Engineer: The binder, an antibody Fv, covers several strands and neighbouring loops of Sphingomonas molybdopterin converting factor subunit 1, a surface mixing nonpolar and charged side chains. HC and LC mark its heavy and light chains, and each chain is numbered sequentially.

Target: MRLLYFGRLAEVAGSRGGEVAVPDGIATVAALRDWIDREQPELGAALAGSTVRVVIADAYAADDHPLAGVTEIAFIPPVSGG

Starting design: VH: QVQLVQSGAEVKKPGESVKVSCKASGYDFEKYNHHWVRQAPGQGLEWMGWILALYDESQYNEKFKGRVTITADKSTSTAYMELSSLRSEDTAVYYCARGMFSFKYWGQGTTVTVSS VL: DIQMTQSPSSLSASVGDRVTITCKASQNIDDLLAWYQQKPGKAPKLLISSASRLQSGVPSRFSGSGSGTDFTLTISSLQPEDFATYFCQQYLSDSLTFGQGTKVEIK

Backbone model:
Amino acid sequence: MRLLYFGRLAEVAGSRGGEVAVPDGIATVAALRDWIDREQPELGAALAGSTVRVVIADAYAADDHPLAGVTEIAFIPPVSGG
Amino acid sequence: QVQLVQSGAEVKKPGESVKVSCKASGYDFEKYNHHWVRQAPGQGLEWMGWILALYDESQYNEKFKGRVTITADKSTSTAYMELSSLRSEDTAVYYCARGMFSFKYWGQGTTVTVSS
Amino acid sequence: DIQMTQSPSSLSASVGDRVTITCKASQNIDDLLAWYQQKPGKAPKLLISSASRLQSGVPSRFSGSGSGTDFTLTISSLQPEDFATYFCQQYLSDSLTFGQGTKVEIK
């Protein structure tokens, strides 16, 4: 599964992302956030809360979105003012 | 099934405004970014901005800030782009497109001609 | 803004030729690059995302490579329907930019 980090999230992650072997027991976006928090606590903290949005197949996805068949996930900070 | 259908061609004079519509069908309109991209005759593509109806958020290319307004109507699944204070160099085909980062779905384009 | 520079600006080739188009970014964009094909009077068609990820329904003769600043679109055996203009596009920044285009003409 390919994980992408945009804006300030890329700085915290140390890269804009790449291919990651996500464990089979990680079944939802919420579970993915928790797994990242365990593996990389600073990144997990940056992904926490409602201000970071998740995109799957070009659509904004909720935390209960299933990961079955998903090949790419993007984490996006919200747009700062206009 | 995913379709983006744009309003028809427009002929305008310098100083006028134009508003182009992009009606979406076949998907949950509010959950996707809709972009506007223009192409002057014989030229490349120029990104103008996007709107996300879900959160009523938009972003503009700084080149067009102050002249462009991008809006959306959730109830009709329609995105709009309005460009004001038109100049002859605004003569172009205006496309709407759906995508976060790259654009798989495009409208057919709307030709806007600005001539004195 | 991130400038995208394509070369060549145009080329002529015969059916069956291997065609290579390059795209250079003004800064490191990792692999956050798309390629489009545009035929006259038509909207652009997405061919490749993430520098090398071929879109569904795109012929396998199209391929993309590169990362960082230098990217290549290759058509392994040019077909008559490949007459078109090709554009690269970066999506690293919030301000999306396209290359100027490369026109491919069939001899």
């Amino acid at each position: 599964m390919r994980l992408l980090y945009f804006g300030r999230l890329a700085e915290v992650a140390g890269s804009r992302g790449g291919e990651v072997a996500v464990p089979d027991g990680i079944a939802t976006v919420a579970a993915l956030r928790d797994w990242i928090d365990r593996e990389q606590p600073e990144l997990g903290a940056a992904l926490a809360g409602s201000t970071v949005r998740v995109v799957i197949a070009d659509a904004y996805a909720a935390d209960d979105h299933p990961l079955a068949g998903v090949t790419e996930i993007a984490f996006i900070p919200p747009v700062s003012g206009g | 099934q995913v379709q983006l259908v744009q309003s028809g061609a427009e002929v305008k004079k310098p100083g006028e405004s134009v508003k182009v519509s992009c009606k979406a069908s076949g998907y949950d309109f509010e959950k996707y970014n809709h972009h506007w991209v223009r192409q002057a005759p014989g030229q490349g593509l120029e990104w103008m901005g996007w709107i996300l109806a879900l959160y009523d958020e938009s972003q503009y290319n700084e080149k067009f800030k102050g002249r462009v307004t991008i809006t959306a109507d959730k109830s009709t699944s329609t995105a709009y782009m309005e460009l004001s204070s038109l100049r002859s160099e605004d003569t172009a085909v205006y496309y709407c497109a759906r995508g976060m980062f790259s654009f798989k779905y495009w409208g057919q384009g709307t030709t806007v001609t600005v001539s004195s | 803004d991130i400038q995208m520079t394509q070369s060549p600006s145009s080329l002529s080739a015969s059916v069956g030729d291997r065609v290579t188009i390059t795209c250079k970014a003004s800064q490191n964009i990792d692999d956050l690059l798309a390629w489009y094909q545009q035929k006259p009077g038509k909207a652009p068609k997405l061919l490749i995302s993430s520098a090398s990820r071929l879109q569904s329904g795109v012929p396998s003769r199209f391929s993309g490579s590169g990362s960082g600043t230098d990217f290549t679109l290759t058509i392994s055996s040019l077909q008559p329907e490949d007459f078109a203009t090709y554009f690269c596009q970066q999506y690293l920044s919030d301000s999306l930019t396209f290359g100027q285009g490369t026109k491919v003409e069939i001899k």

Analyst: Every structure here is computed, and every binding outcome is inferred from those models, with nothing measured.

Engineer: HC K31 shares a backbone hydrogen bond with target Y60. True or false: HC K31I costs binding.

Analyst: False; predicted binding improves, and this mutant becomes the running best. Isoleucine keeps the bond and rests against target A59. A nonpolar side chain probably suits this spot better than charged lysine.

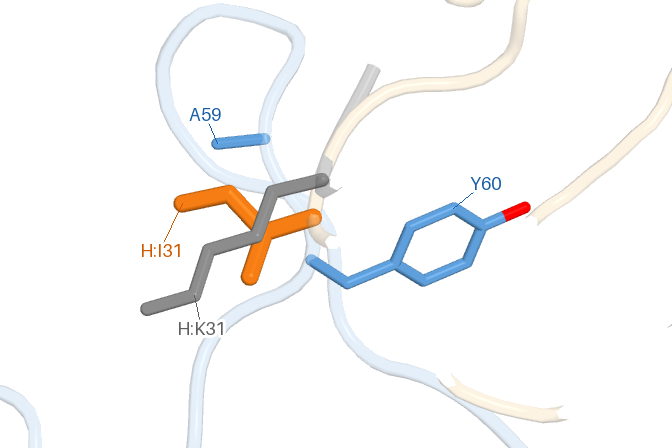
HC K31I beside target A59 and Y60, with the old side chain gray, the new orange and target residues blue. Dashes in these pictures mark polar contacts in a single prediction; the description keeps to bonds found in a majority of the models.

Engineer: HC Y32 lies against target D58 and A59, while HC N33 contacts and hydrogen-bonds to target Y60. Gain, loss or no change from HC Y32L + HC N33D?

Analyst: A large predicted loss. No reliable bound arrangement emerges, so contacts cannot explain it.

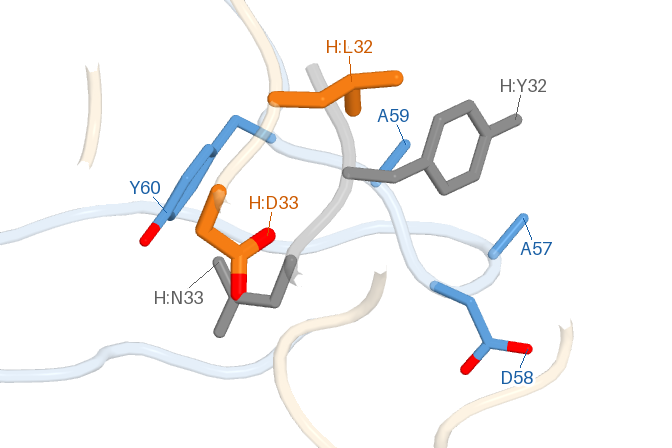
HC Y32L + HC N33D beside target D58, A59 and Y60.

Engineer: Before I order HC Y32P, does replacing that ring against target D58 and A59 hurt?

Analyst: Yes, modelled binding suffers. Proline only grazes both residues, and HC N33 loses its hold on target Y60. The tyrosine may both cover the target and position its neighbour.

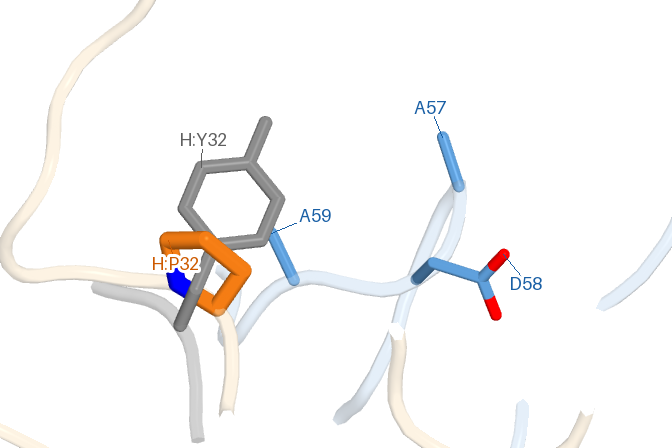
HC Y32P beside target A57, D58 and A59.

Engineer: HC I31 touches target A59 and bonds to target Y60. How does binding shift, if at all, with HC I31L?

Analyst: It hardly shifts in the prediction, so isoleucine stays. Leucine keeps the backbone bond without the A59 contact, suggesting that contact matters less than replacing lysine.

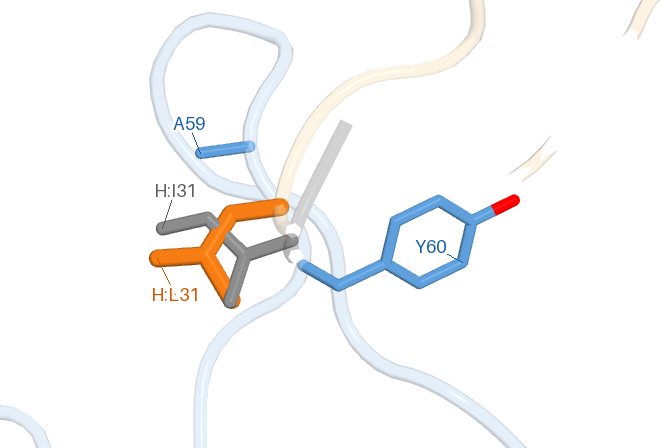
HC I31L beside target A59 and Y60.

Engineer: HC L52 meets target Y60, and HC F101 sits on target F6, A74 and I76. True or false: HC L52F + HC F101L costs binding.

Analyst: True, predicted binding falls sharply. The complex is too uncertain to read contacts from, and neither substitution can be blamed alone.

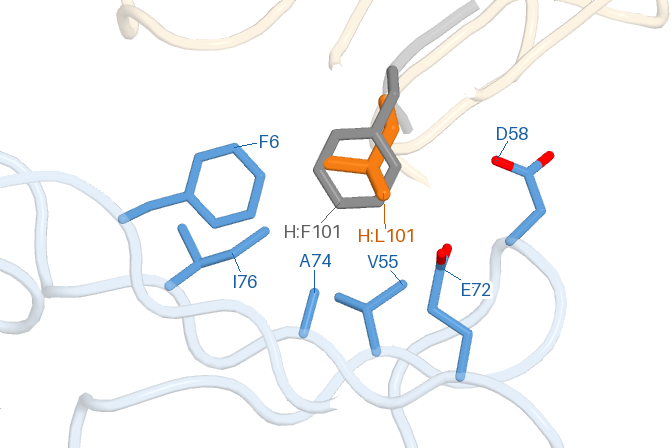
HC F101L beside target F6, A74 and I76.

Engineer: HC Y55 leans on target R53, and HC G99 brushes target D58. Gain, loss or no change from HC Y55R + HC G99A?

Analyst: A computed loss. The new arginine sits near positively charged target R53, and alanine finds no stable contact. Repulsion is plausible, though alanine may contribute.

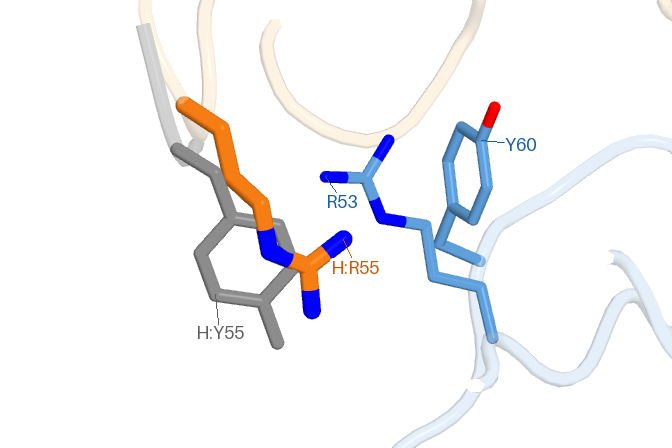
HC Y55R beside target R53 and Y60.

Engineer: HC N33V replaces the amide that bonds to target Y60. Before it goes on the order sheet, does it hurt?

Analyst: Yes, binding is expected to suffer. Valine scarcely reaches Y60, and HC M100 loses contact with target D58. Valine's side chain cannot hydrogen-bond, which probably matters here.

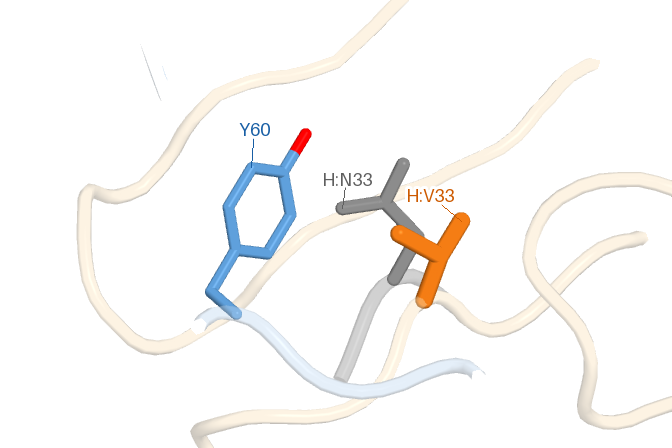
HC N33V beside target Y60.

Engineer: HC Y55 and LC L92 rest on target R53 and R16, respectively. How does binding shift with HC Y55E + LC L92K?

Analyst: Downward, in the prediction. Glutamate only skims R53 despite its opposite charge, lysine has no lasting contact, and HC M100 comes off target D58. Lost packing at either site could be responsible.

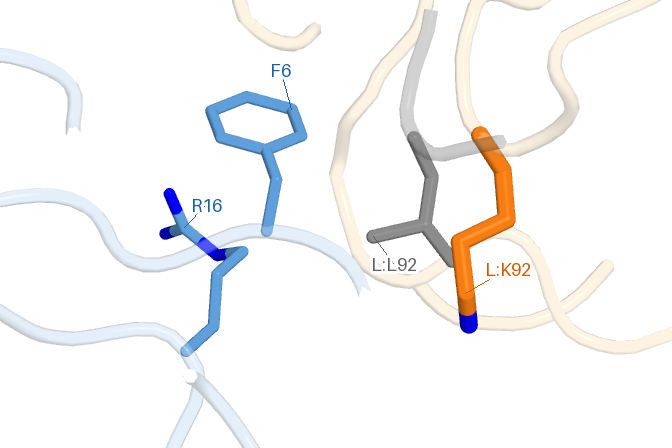
LC L92K beside target F6 and R16.

Engineer: HC S58 lightly touches target V79, G81 and G82. True or false: HC S58V costs binding.

Analyst: False; predicted binding is retained. Valine makes no consistent contact, so the position seems peripheral. The running best keeps serine.

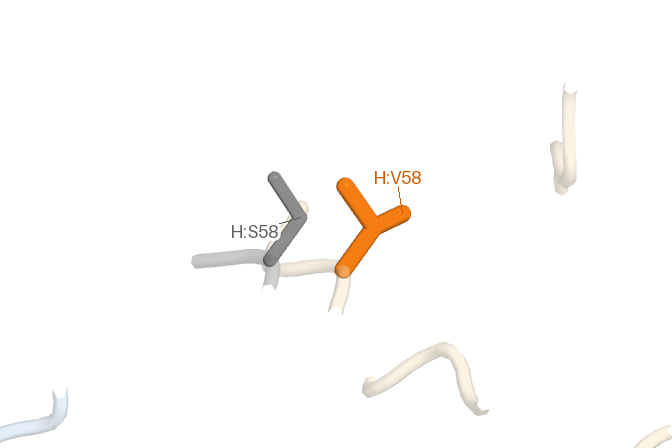
HC S58V, with no target residue close enough to draw.

Engineer: LC Y91 just reaches target F6, and LC L92 lies along target R16. Gain, loss or no change from LC Y91W + LC L92V?

Analyst: A large predicted gain, making this the running best. Tryptophan settles against F6, while valine keeps the R16 contact. LC N28 gains a backbone hydrogen bond to target R16, and LC R53 no longer sits near the like charge of target R2. The broader ring plausibly buries more nonpolar surface, but the substitutions' effects cannot be separated.

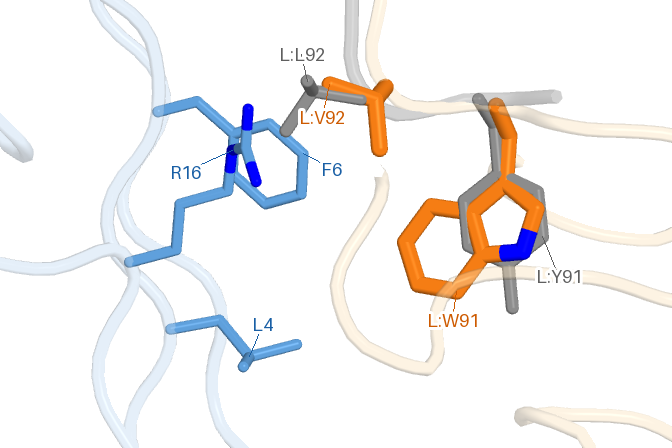
LC Y91W + LC L92V beside target L4, F6 and R16.

Engineer: HC Y32 covers target D58 and A59, and LC D30 forms a salt bridge with target R16. Before I order HC Y32A + LC D30G, does it hurt?

Analyst: Yes, modelled binding suffers badly. Alanine only brushes D58, and glycine loses hold of R16. HC N33 packs less against target Y60, and LC R53 again approaches target R2. Both the missing ring and the missing charge could contribute.

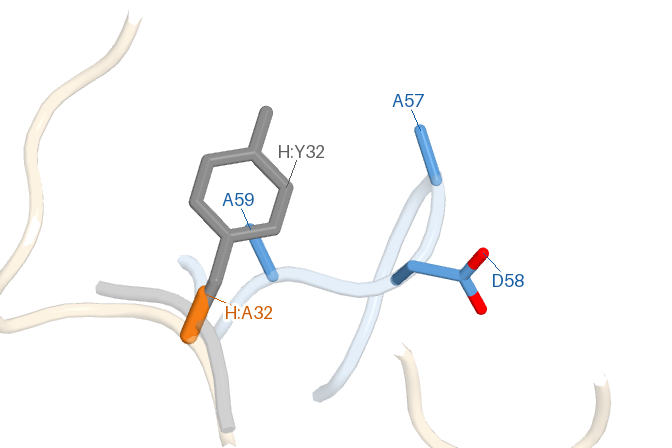
HC Y32A beside target A57, D58 and A59.

Engineer: HC M100 nestles among target V55, D58, Y60 and I76. Does HC M100Q shift binding?

Analyst: Not appreciably in the prediction, so the running best is unchanged. Glutamine keeps those contacts and hydrogen-bonds to Y60. LC W91 reaches target L4, but LC R53 nears target R2. Glutamine's similar length probably lets it fill methionine's space.

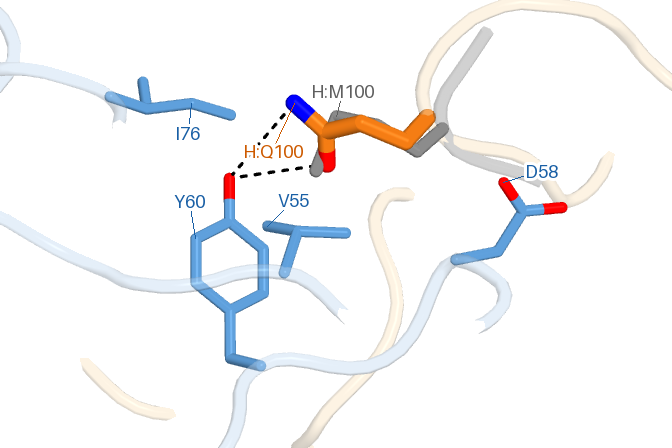
HC M100Q beside target V55, D58, Y60 and I76.

Engineer: HC Y55 contacts target R53, and LC N28 has a backbone hydrogen bond to target R16. True or false: HC Y55K + LC N28D costs binding.

Analyst: True, and the predicted loss is large. Aspartate preserves the bond, but lysine hardly meets target R53, and LC R53 sits near target R2. Every mutant replacing HC Y55 fares worse, suggesting its ring matters, though each carries another substitution.

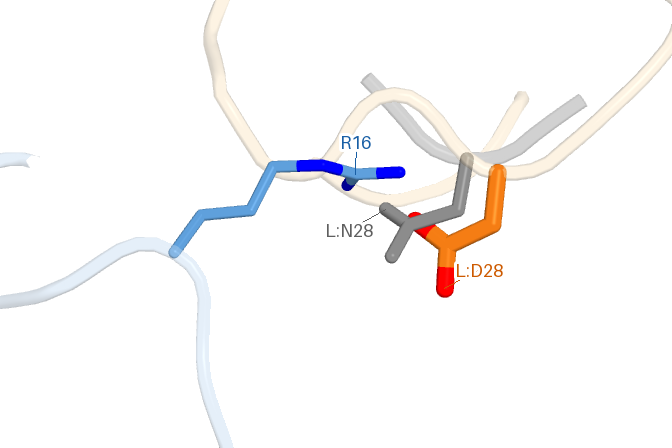
LC N28D beside target R16.

Engineer: LC L32 touches target F6. Gain, loss or no change from LC L32F?

Analyst: Essentially no computed change, so leucine stays. Phenylalanine spans target L4, F6 and R16, and LC S50 hydrogen-bonds to target R2. The added contacts don't explain the flat result.

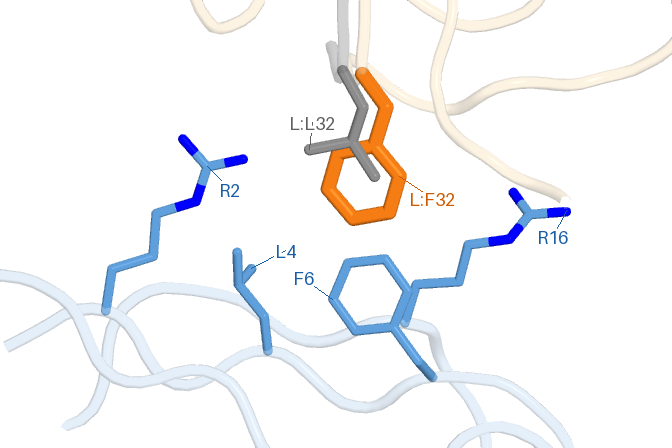
LC L32F beside target R2, L4, F6 and R16.

Engineer: HC G99 grazes target D58, and HC F101 covers target F6, A74 and I76. Before I order HC G99V + HC F101L, does it hurt?

Analyst: Yes, predicted binding suffers greatly, with no trustworthy complex to inspect. Both mutants containing HC F101L behave this way, hinting that the ring is needed, although valine could also distort the loop.

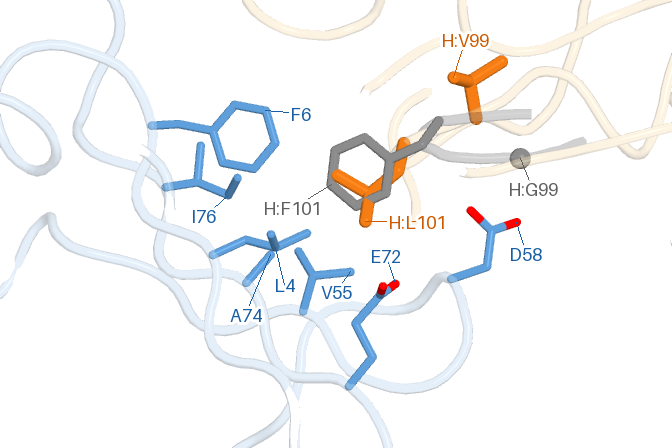
HC G99V + HC F101L beside target F6, D58, A74 and I76.

Engineer: HC L52 rests on target Y60, which HC M100 touches along with target V55, D58 and I76. How does binding shift with HC L52G + HC M100Q?

Analyst: Upward, in the prediction, and this becomes the running best. Glycine has no regular contact, and glutamine keeps V55, D58 and I76. HC L54 and HC Y55 now meet target Y60, while HC E57 hydrogen-bonds to the backbone of target V79. Since HC M100Q alone is neutral, glycine probably helps, at least in this pairing, by letting its loop settle closer.

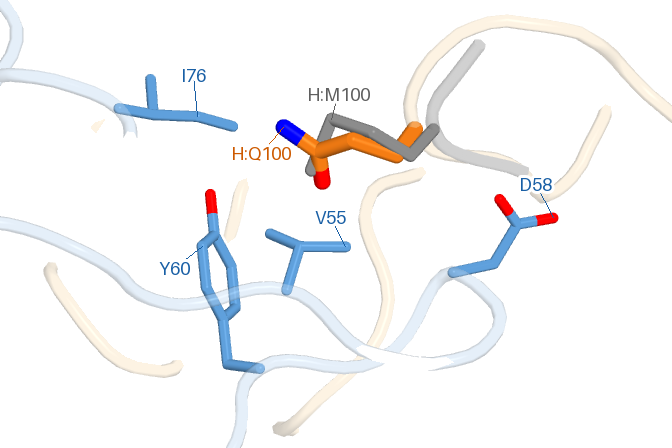
HC M100Q beside target V55, D58, Y60 and I76.

Engineer: Which design is best overall?

Analyst: HC K31I + HC L52G + HC M100Q + LC Y91W + LC L92V, predicted to bind far better than the start, with a confidently modelled interface.

Final design: VH: QVQLVQSGAEVKKPGESVKVSCKASGYDFEIYNHHWVRQAPGQGLEWMGWIGALYDESQYNEKFKGRVTITADKSTSTAYMELSSLRSEDTAVYYCARGQFSFKYWGQGTTVTVSS VL: DIQMTQSPSSLSASVGDRVTITCKASQNIDDLLAWYQQKPGKAPKLLISSASRLQSGVPSRFSGSGSGTDFTLTISSLQPEDFATYFCQQWVSDSLTFGQGTKVEIK

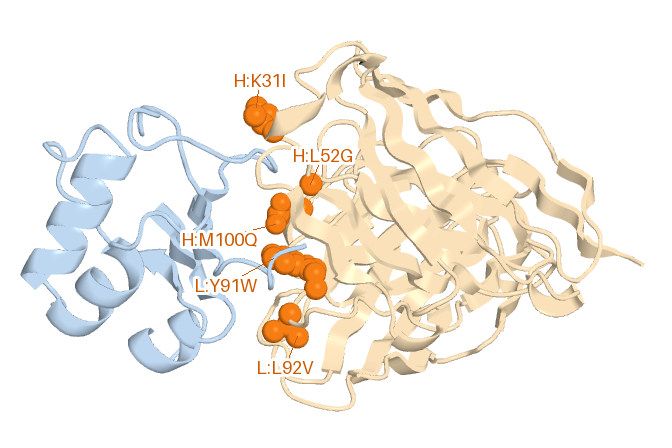
The final complex, with the target pale blue, the binder pale orange and substituted side chains as orange spheres.

Engineer: What does this target want from a binder?

Analyst: The predictions favor aromatic rings on its nonpolar strands: HC F101 over target F6, A74 and I76, and LC W91, introduced with LC V92, over target L4 and F6. Along the target loop from D58 to Y60, they favor a nonpolar residue at HC 31, tyrosine at HC 32 and hydrogen-bonding asparagine at HC 33. HC 100 accepts methionine or glutamine, and glycine at HC 52 is favored alongside the latter.

Opposite charges pair HC E57 with target R53, LC D30 with target R16, LC D31 with target R2, and LC R53 with target E72, though no mutant isolates their value. The predictions argue against replacing HC Y32 or HC N33. Less certainly, because the evidence comes from paired substitutions, they discourage charge at HC 55, enlarging HC G99, shrinking HC F101 and giving up contact with target R16.